User: The target is a cell wall hydrolase from Clostridium estertheticum.

Target sequence: MNLLARLITAEAGGESYIAQVAVGAVVMNRVKSSSFPNSISAVINQKYNGSYQFTCVQNGNIKRPAPASDVKAALAAINGTNPIKNALFFNNGVKKSGSIKIGNMIFM

Starting nanobody, numbered sequentially along the chain: EVQLVESGGGQVETGGSLRLSCQASGSLSSLDVVAWFRQRPGKEREFVATIIIESGDTTYGSSVKGRFTISRDNAKSTVYLQMNSLKPEDTAVYYCYASWGSRDSWGQGTQVTVSS

Here is the predicted structure of the unmutated complex.
């Protein structure tokens, strides 16, 4: 089961390949951080105050199948491809100082 | 829509150096990311290096860190990959990649061959 690939599809399915890799890299950065769970599944399914950290888990969009390109993006992120340094969060908001913008996504 | 043309590939001996160029059809300032990937014989395409155009921040694959350097020249709309201390395992087709907004583009690739 390609859980990370399905997360990437749900969060960045309409974005460039490198933005899709970047979403995967956020998950991998969290796995490495002592402030987060230490497995991909635990990070993706993490709750805070009773709510899932990723909306696509909460609303079920993570169940949608991932295309081959997002499977490749997930594998790239697992294998260490990281265009966003130590970023631990992303959204579609306005760029802030110190954040990295890739297409419509902001990484911080 | 953005066209990417790689050049600078060729044959070089182990320990040697090459500089690859990737010329974009428009201004680099219109791009978000430029990256180099490579495909070694019989392998999947793998990440080599990125540069975030706005900030100049760079990242590298673990197998090339310390040996390869990505850079750019905005006046020439060109991104470079300086490859030093080349090894036979660096033999691959090297691809330029660029993204802007939700779109992206790949170059045609340039062959690099490192002989022992």

Reply: All structures and binding effects here are computed, not measured.

User: What does p.Thr58Glu/p.Thr59Ile do to the nanobody?

Reply: Predicted binding is about unchanged, so the starting design remains the template. Ile59 keeps contact with target Pro83 and trades a hydrogen bond to the Asn82 backbone for packing against Lys85. Position 58 hardly engages the target either way.

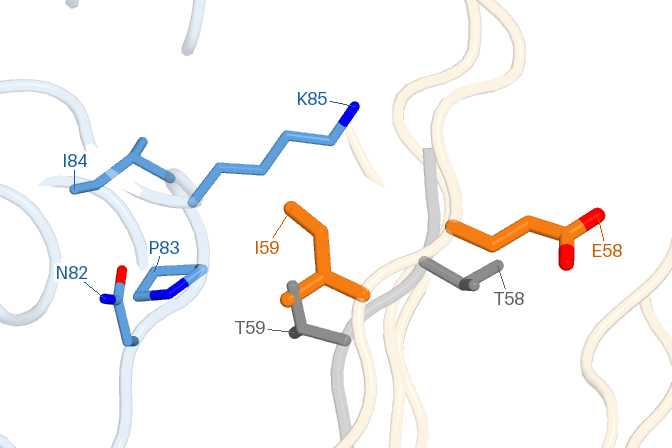
Mutations p.Thr58Glu/p.Thr59Ile, old side chains gray and new orange, beside target Asn82 to Lys85 in blue. Throughout, dashed lines are the polar contacts of just the one model drawn; the text goes by what most predictions agree on, which may be fewer bonds.

User: And p.Ser99Asn/p.Ser102Gly/p.Asp104Glu?

Reply: A large predicted loss. The template's serines only graze the target, whereas its Asp104 rests against target Ser16 and hydrogen-bonds to the Tyr17 backbone. Lengthening that acid may disturb the bond, but the variant cannot be placed reliably, leaving the cause open.

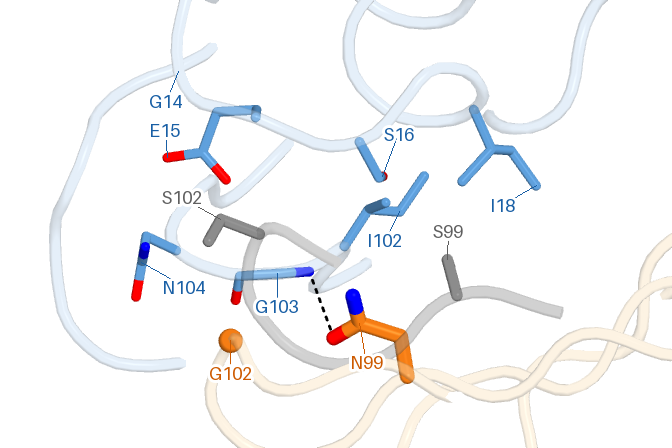
Mutations p.Ser99Asn/p.Ser102Gly near target Glu15, Ser16 and Ile18.

User: What about p.Tyr97Lys/p.Ser99Gly?

Reply: It ranks far lower, with no dependable binding geometry. Binder Tyr97 lies against target Tyr17 and Ile18 and hydrogen-bonds to their backbone. Lysine probably cannot replace that ring, and glycine may loosen the CDR3 loop.

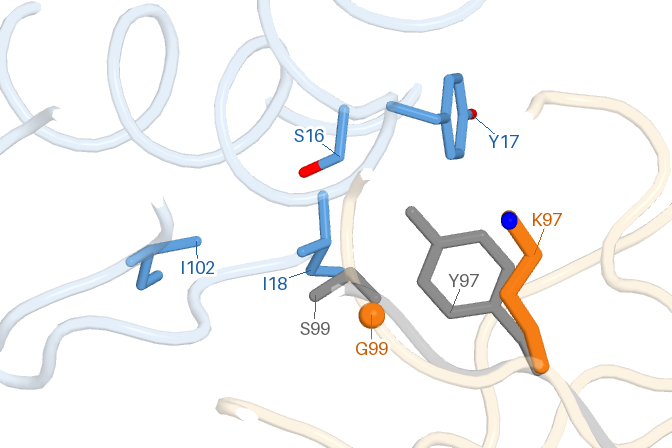
Mutations p.Tyr97Lys/p.Ser99Gly overlaid on the template's pose, near target Tyr17 and Ile18.

User: How does p.Ser102Asp/p.Asp104Glu fare?

Reply: It is predicted to diminish binding sharply, and its placement is uncertain. Asp102 could repel target Glu15, while Glu104 again risks the bond to target Tyr17.

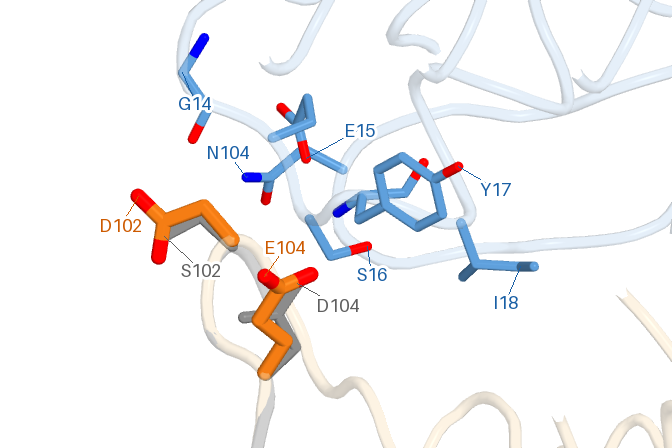
Mutations p.Ser102Asp/p.Asp104Glu overlaid on the template's pose, near target Glu15 to Tyr17.

User: And p.Ile52Tyr/p.Ser99Ala/p.Gly101Glu?

Reply: A predicted gain, making this the template. Ile52 contacts target Ile100; Tyr52 also reaches Ile102 and hydrogen-bonds to the Pro83 backbone. Binder Ala99 and Glu101 make only glancing contact, so tyrosine plausibly contributes most, though it is not isolated.

Elsewhere, binder Asp32 gains a salt bridge to target Lys101, Thr59 meets target Lys85, and Ser102 bonds to target Glu15. Binder Val33, Glu54 and Thr59 lose interactions with target Ile102, Lys95 and Asn82, respectively.

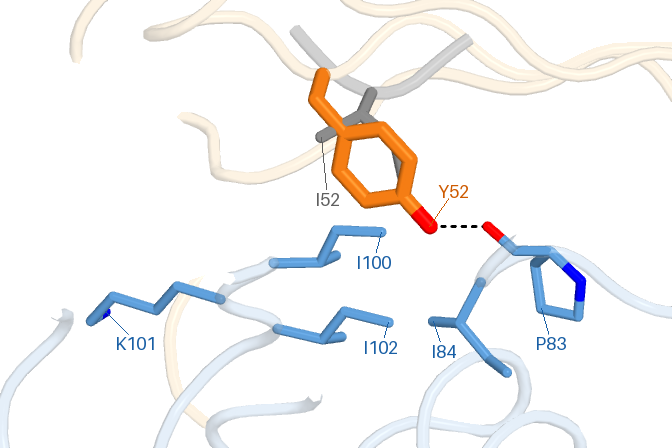
Mutation p.Ile52Tyr among target Pro83, Ile100 and Ile102.

User: What follows from p.Tyr52Ile/p.Glu101Arg/p.Asp104Glu?

Reply: This step ranks far below the new template and yields no trustworthy complex. Isoleucine lacks the hydroxyl that bonds to target Pro83, but the charge reversal at 101 or the longer acid at 104 could also matter.

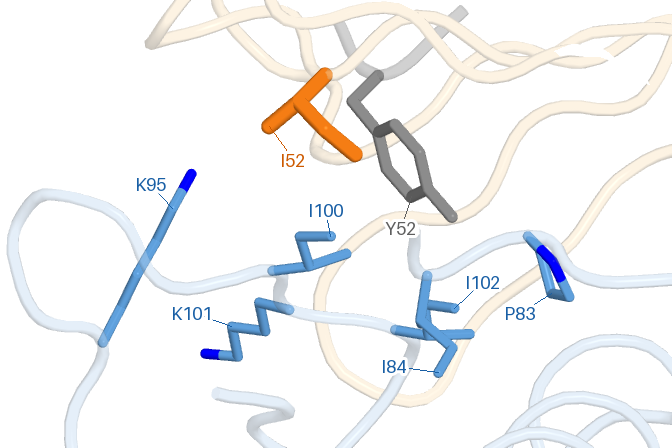
Mutation p.Tyr52Ile near target Pro83, Ile100 and Ile102.

User: And p.Val33Ala/p.Thr59Ile?

Reply: The pair is predicted to boost binding and is carried forward. Ala33 gives up contact with target Ile18, while position 59 extends from target Lys85 to Pro83 and Ile84. That broader nonpolar contact may help, although Ile59 brings no gain in the first step, so Ala33 or the surrounding mutations may matter.

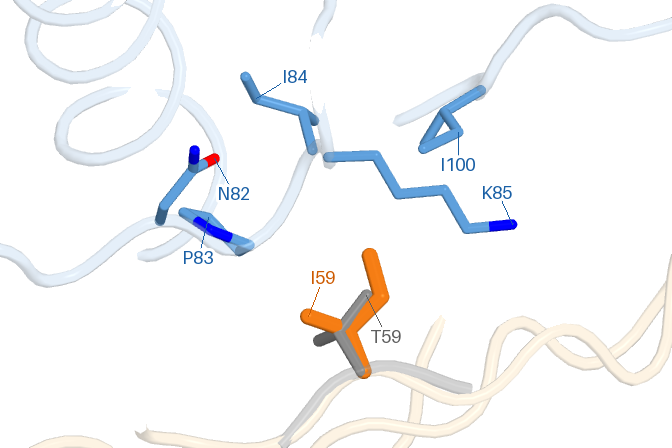
Mutation p.Thr59Ile beside target Pro83, Ile84 and Lys85.

User: What about p.Tyr52Phe/p.Glu54Asp/p.Ser102Gly?

Reply: The predicted loss is large. Phe52 still covers target Ile100 and Ile102 but cannot bond to Pro83. Gly102 loses the template serine's hydrogen bonds to target Glu15 and Asn104. Either acid at 54 merely brushes target Lys95, so the missing hydroxyls are the likelier cause.

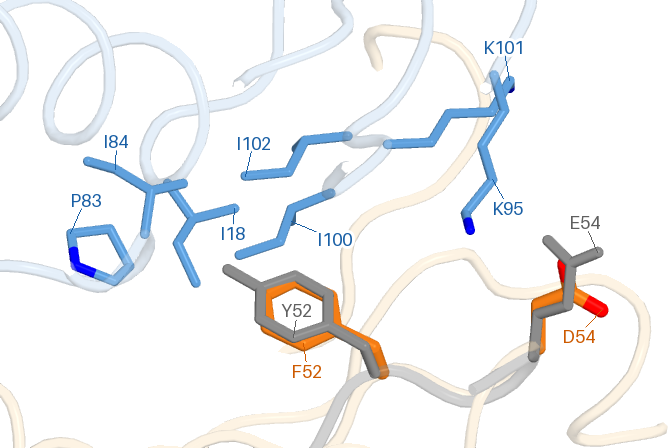
Mutations p.Tyr52Phe/p.Glu54Asp near target Pro83, Lys95 and Ile100.

User: How about p.Asp32Thr/p.Ser102Lys?

Reply: It ranks far lower, without a reliable pose. Both original residues form hydrogen bonds: Asp32 to the target's Gly103 backbone, Ser102 to its Glu15 and Asn104. Threonine may not reach, and lysine may be too long despite its complementary charge.

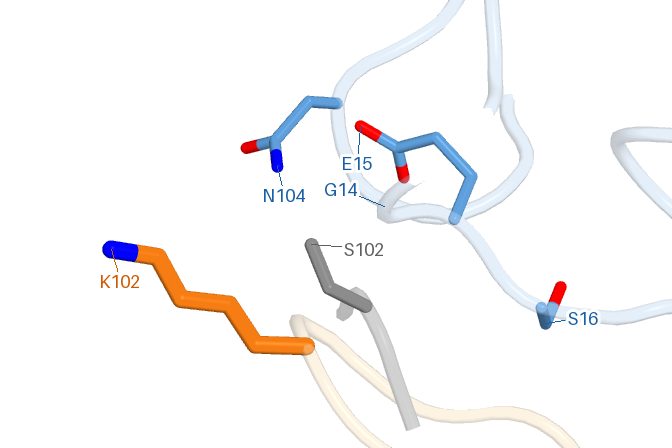
Mutation p.Ser102Lys overlaid on the template's pose, near target Glu15 and Asn104.

User: And p.Glu54Ala/p.Ile59Met?

Reply: This is predicted to diminish binding greatly. Met59 retains target Pro83 and Lys85 but loses Ile84, and Ala54 removes a charge near target Lys95. These modest contact changes do not explain so large a drop.

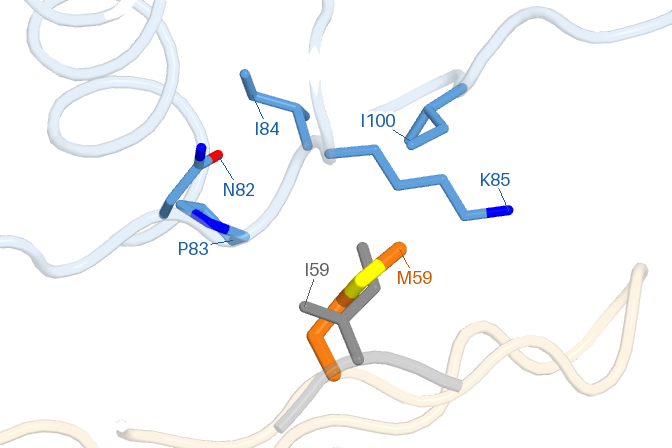
Mutation p.Ile59Met beside target Pro83 to Lys85.

User: What does p.Tyr52Gln/p.Tyr97Phe do?

Reply: It brings a large predicted loss, and the new contacts are uncertain. Gln52 removes the ring lying on target Ile100 and Ile102, while Phe97 lacks the hydroxyl for bonding to target Tyr17 and Ile18. Either could be responsible.

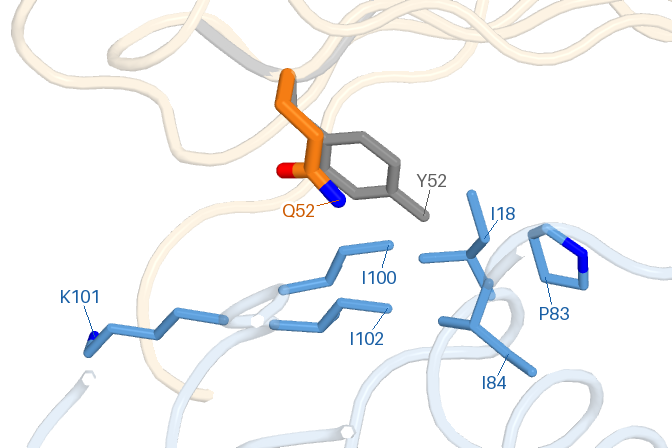
Mutation p.Tyr52Gln overlaid on the template's pose, near target Pro83 and Ile100.

User: And p.Tyr52Arg/p.Glu101Asp?

Reply: It ranks much lower, with no convincing placement. Binder Glu101 is peripheral, so suspicion falls on arginine, whose charge would suit the target's isoleucines less than tyrosine's ring does.

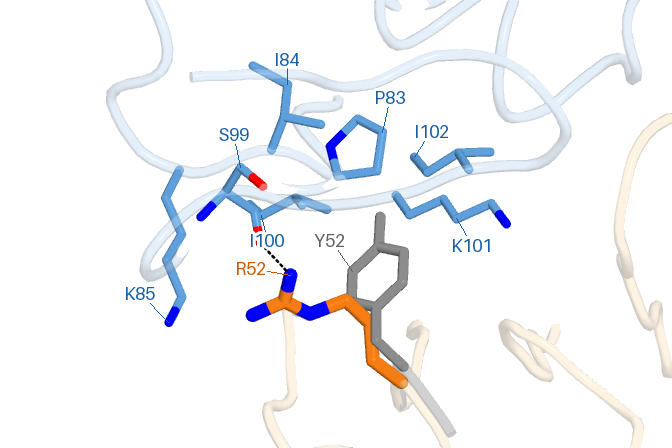
Mutation p.Tyr52Arg near target Ile100, Lys101 and Ile102.

User: What about p.Thr50Val/p.Ile59Val?

Reply: It ranks higher and becomes the template. Thr50 only skims target Ile18, whereas Val50 settles against it; exchanging a hydroxyl for a methyl plausibly suits that nonpolar side chain. Val59 keeps target Pro83 and Lys85 while releasing Ile84, suggesting that contact is dispensable. Neither mutation is tested alone.

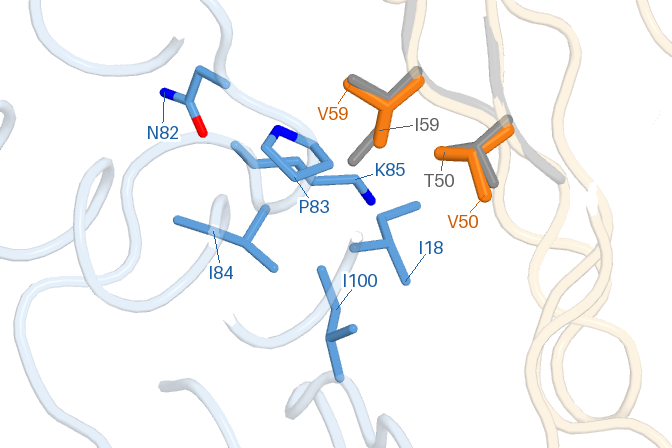
Mutations p.Thr50Val/p.Ile59Val near target Ile18, Pro83 and Lys85.

User: And p.Tyr52Ser/p.Asp57Ser/p.Ala99Gln?

Reply: A steep predicted loss, with the binding geometry unresolved. Serines probably replace neither Tyr52's packing and backbone bond nor Asp57's salt bridge to target Lys85. Gln99 might also crowd target Ser16 and Ile18.

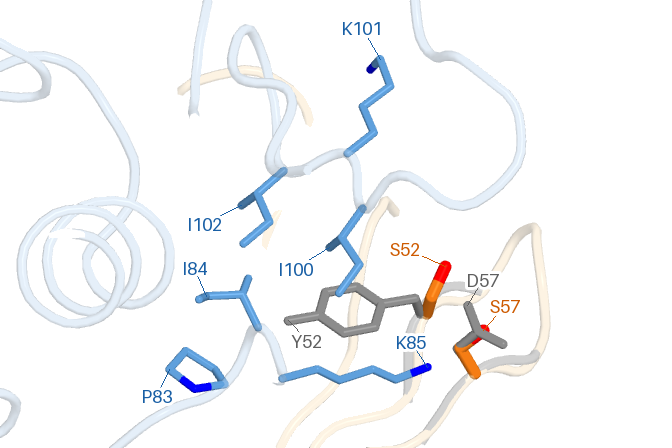
Mutations p.Tyr52Ser/p.Asp57Ser overlaid on the template's pose, near target Lys85 and Ile100.

User: How does p.Tyr97Met/p.Glu101Ser fare?

Reply: It ranks far lower. Met97 still touches target Ile18 but loses the Tyr17 packing and the backbone hydrogen bonds. Binder Ser102 also lets go of target Glu15. Position 101 stays marginal, pointing to the missing tyrosine as the likelier cause.

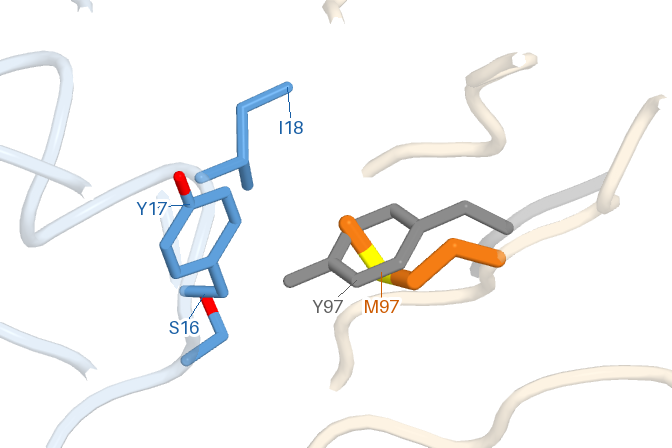
Mutation p.Tyr97Met beside target Ser16, Tyr17 and Ile18.

User: And p.Tyr97Ser/p.Arg103Leu/p.Asp104Ser?

Reply: This step is predicted to diminish binding severely. Ser97 scarcely reaches target Ile18, Ser104 keeps target Ser16 but loses the Tyr17 backbone bond, and position 103 remains peripheral. Binder Ser102 loses its hydrogen bonds too. Binder Ala35 and Phe37 now meet target Ile18, and Val50 shifts from there to target Pro83, apparently without compensating.

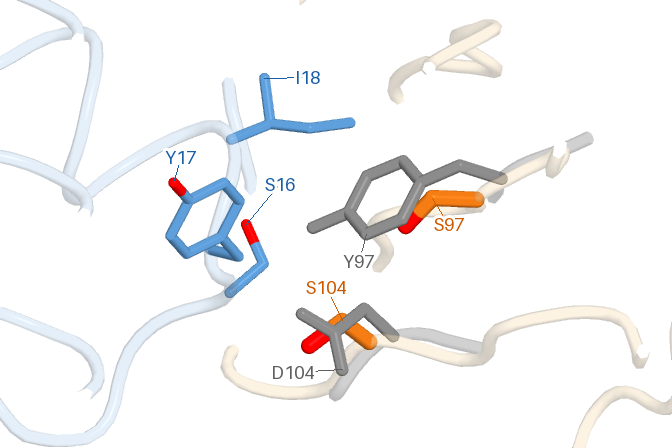
Mutations p.Tyr97Ser/p.Asp104Ser beside target Ser16 to Ile18.

User: Which design ranks highest overall?

Reply: The template carrying p.Val33Ala/p.Thr50Val/p.Ile52Tyr/p.Thr59Val/p.Ser99Ala/p.Gly101Glu. It ranks far above the start, with a confidently predicted interface.

Its sequence: EVQLVESGGGQVETGGSLRLSCQASGSLSSLDAVAWFRQRPGKEREFVAVIYIESGDTVYGSSVKGRFTISRDNAKSTVYLQMNSLKPEDTAVYYCYAAWESRDSWGQGTQVTVSS

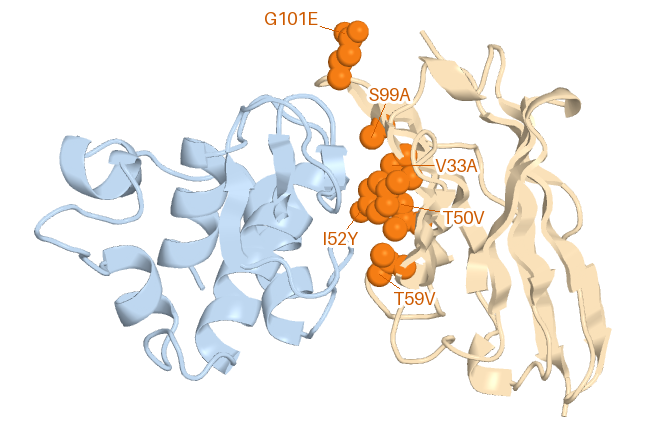
The whole final complex, target pale blue and binder pale orange, with side chains differing from the start as orange spheres.

User: What does this target want from a binder?

Reply: The predictions favor tyrosines at binder positions 52 and 97, each pairing ring packing with hydrogen bonding to the target's backbone. The first spans target Pro83, Ile100 and Ile102; the second engages target Tyr17 and Ile18.

They also favor short polar side chains on the binder: Asp104 for the target's Tyr17 backbone, Ser102 for its Glu15 and Asn104, Asp32 for its Lys101 and Gly103, and Asp57 for its Lys85. Compact nonpolar residues suit binder positions 50 and 59, with alanine accommodated at 33 and 99. Framework Phe37 covers target Tyr17, and framework Phe47 covers target Thr81 and Pro83, though neither is varied.

The predictions argue against replacing either tyrosine, changing Ser102 or Asp104, or enlarging position 99, and against pairing Ala54 with Met59. Because every step combines mutations, each single-position preference remains an inference.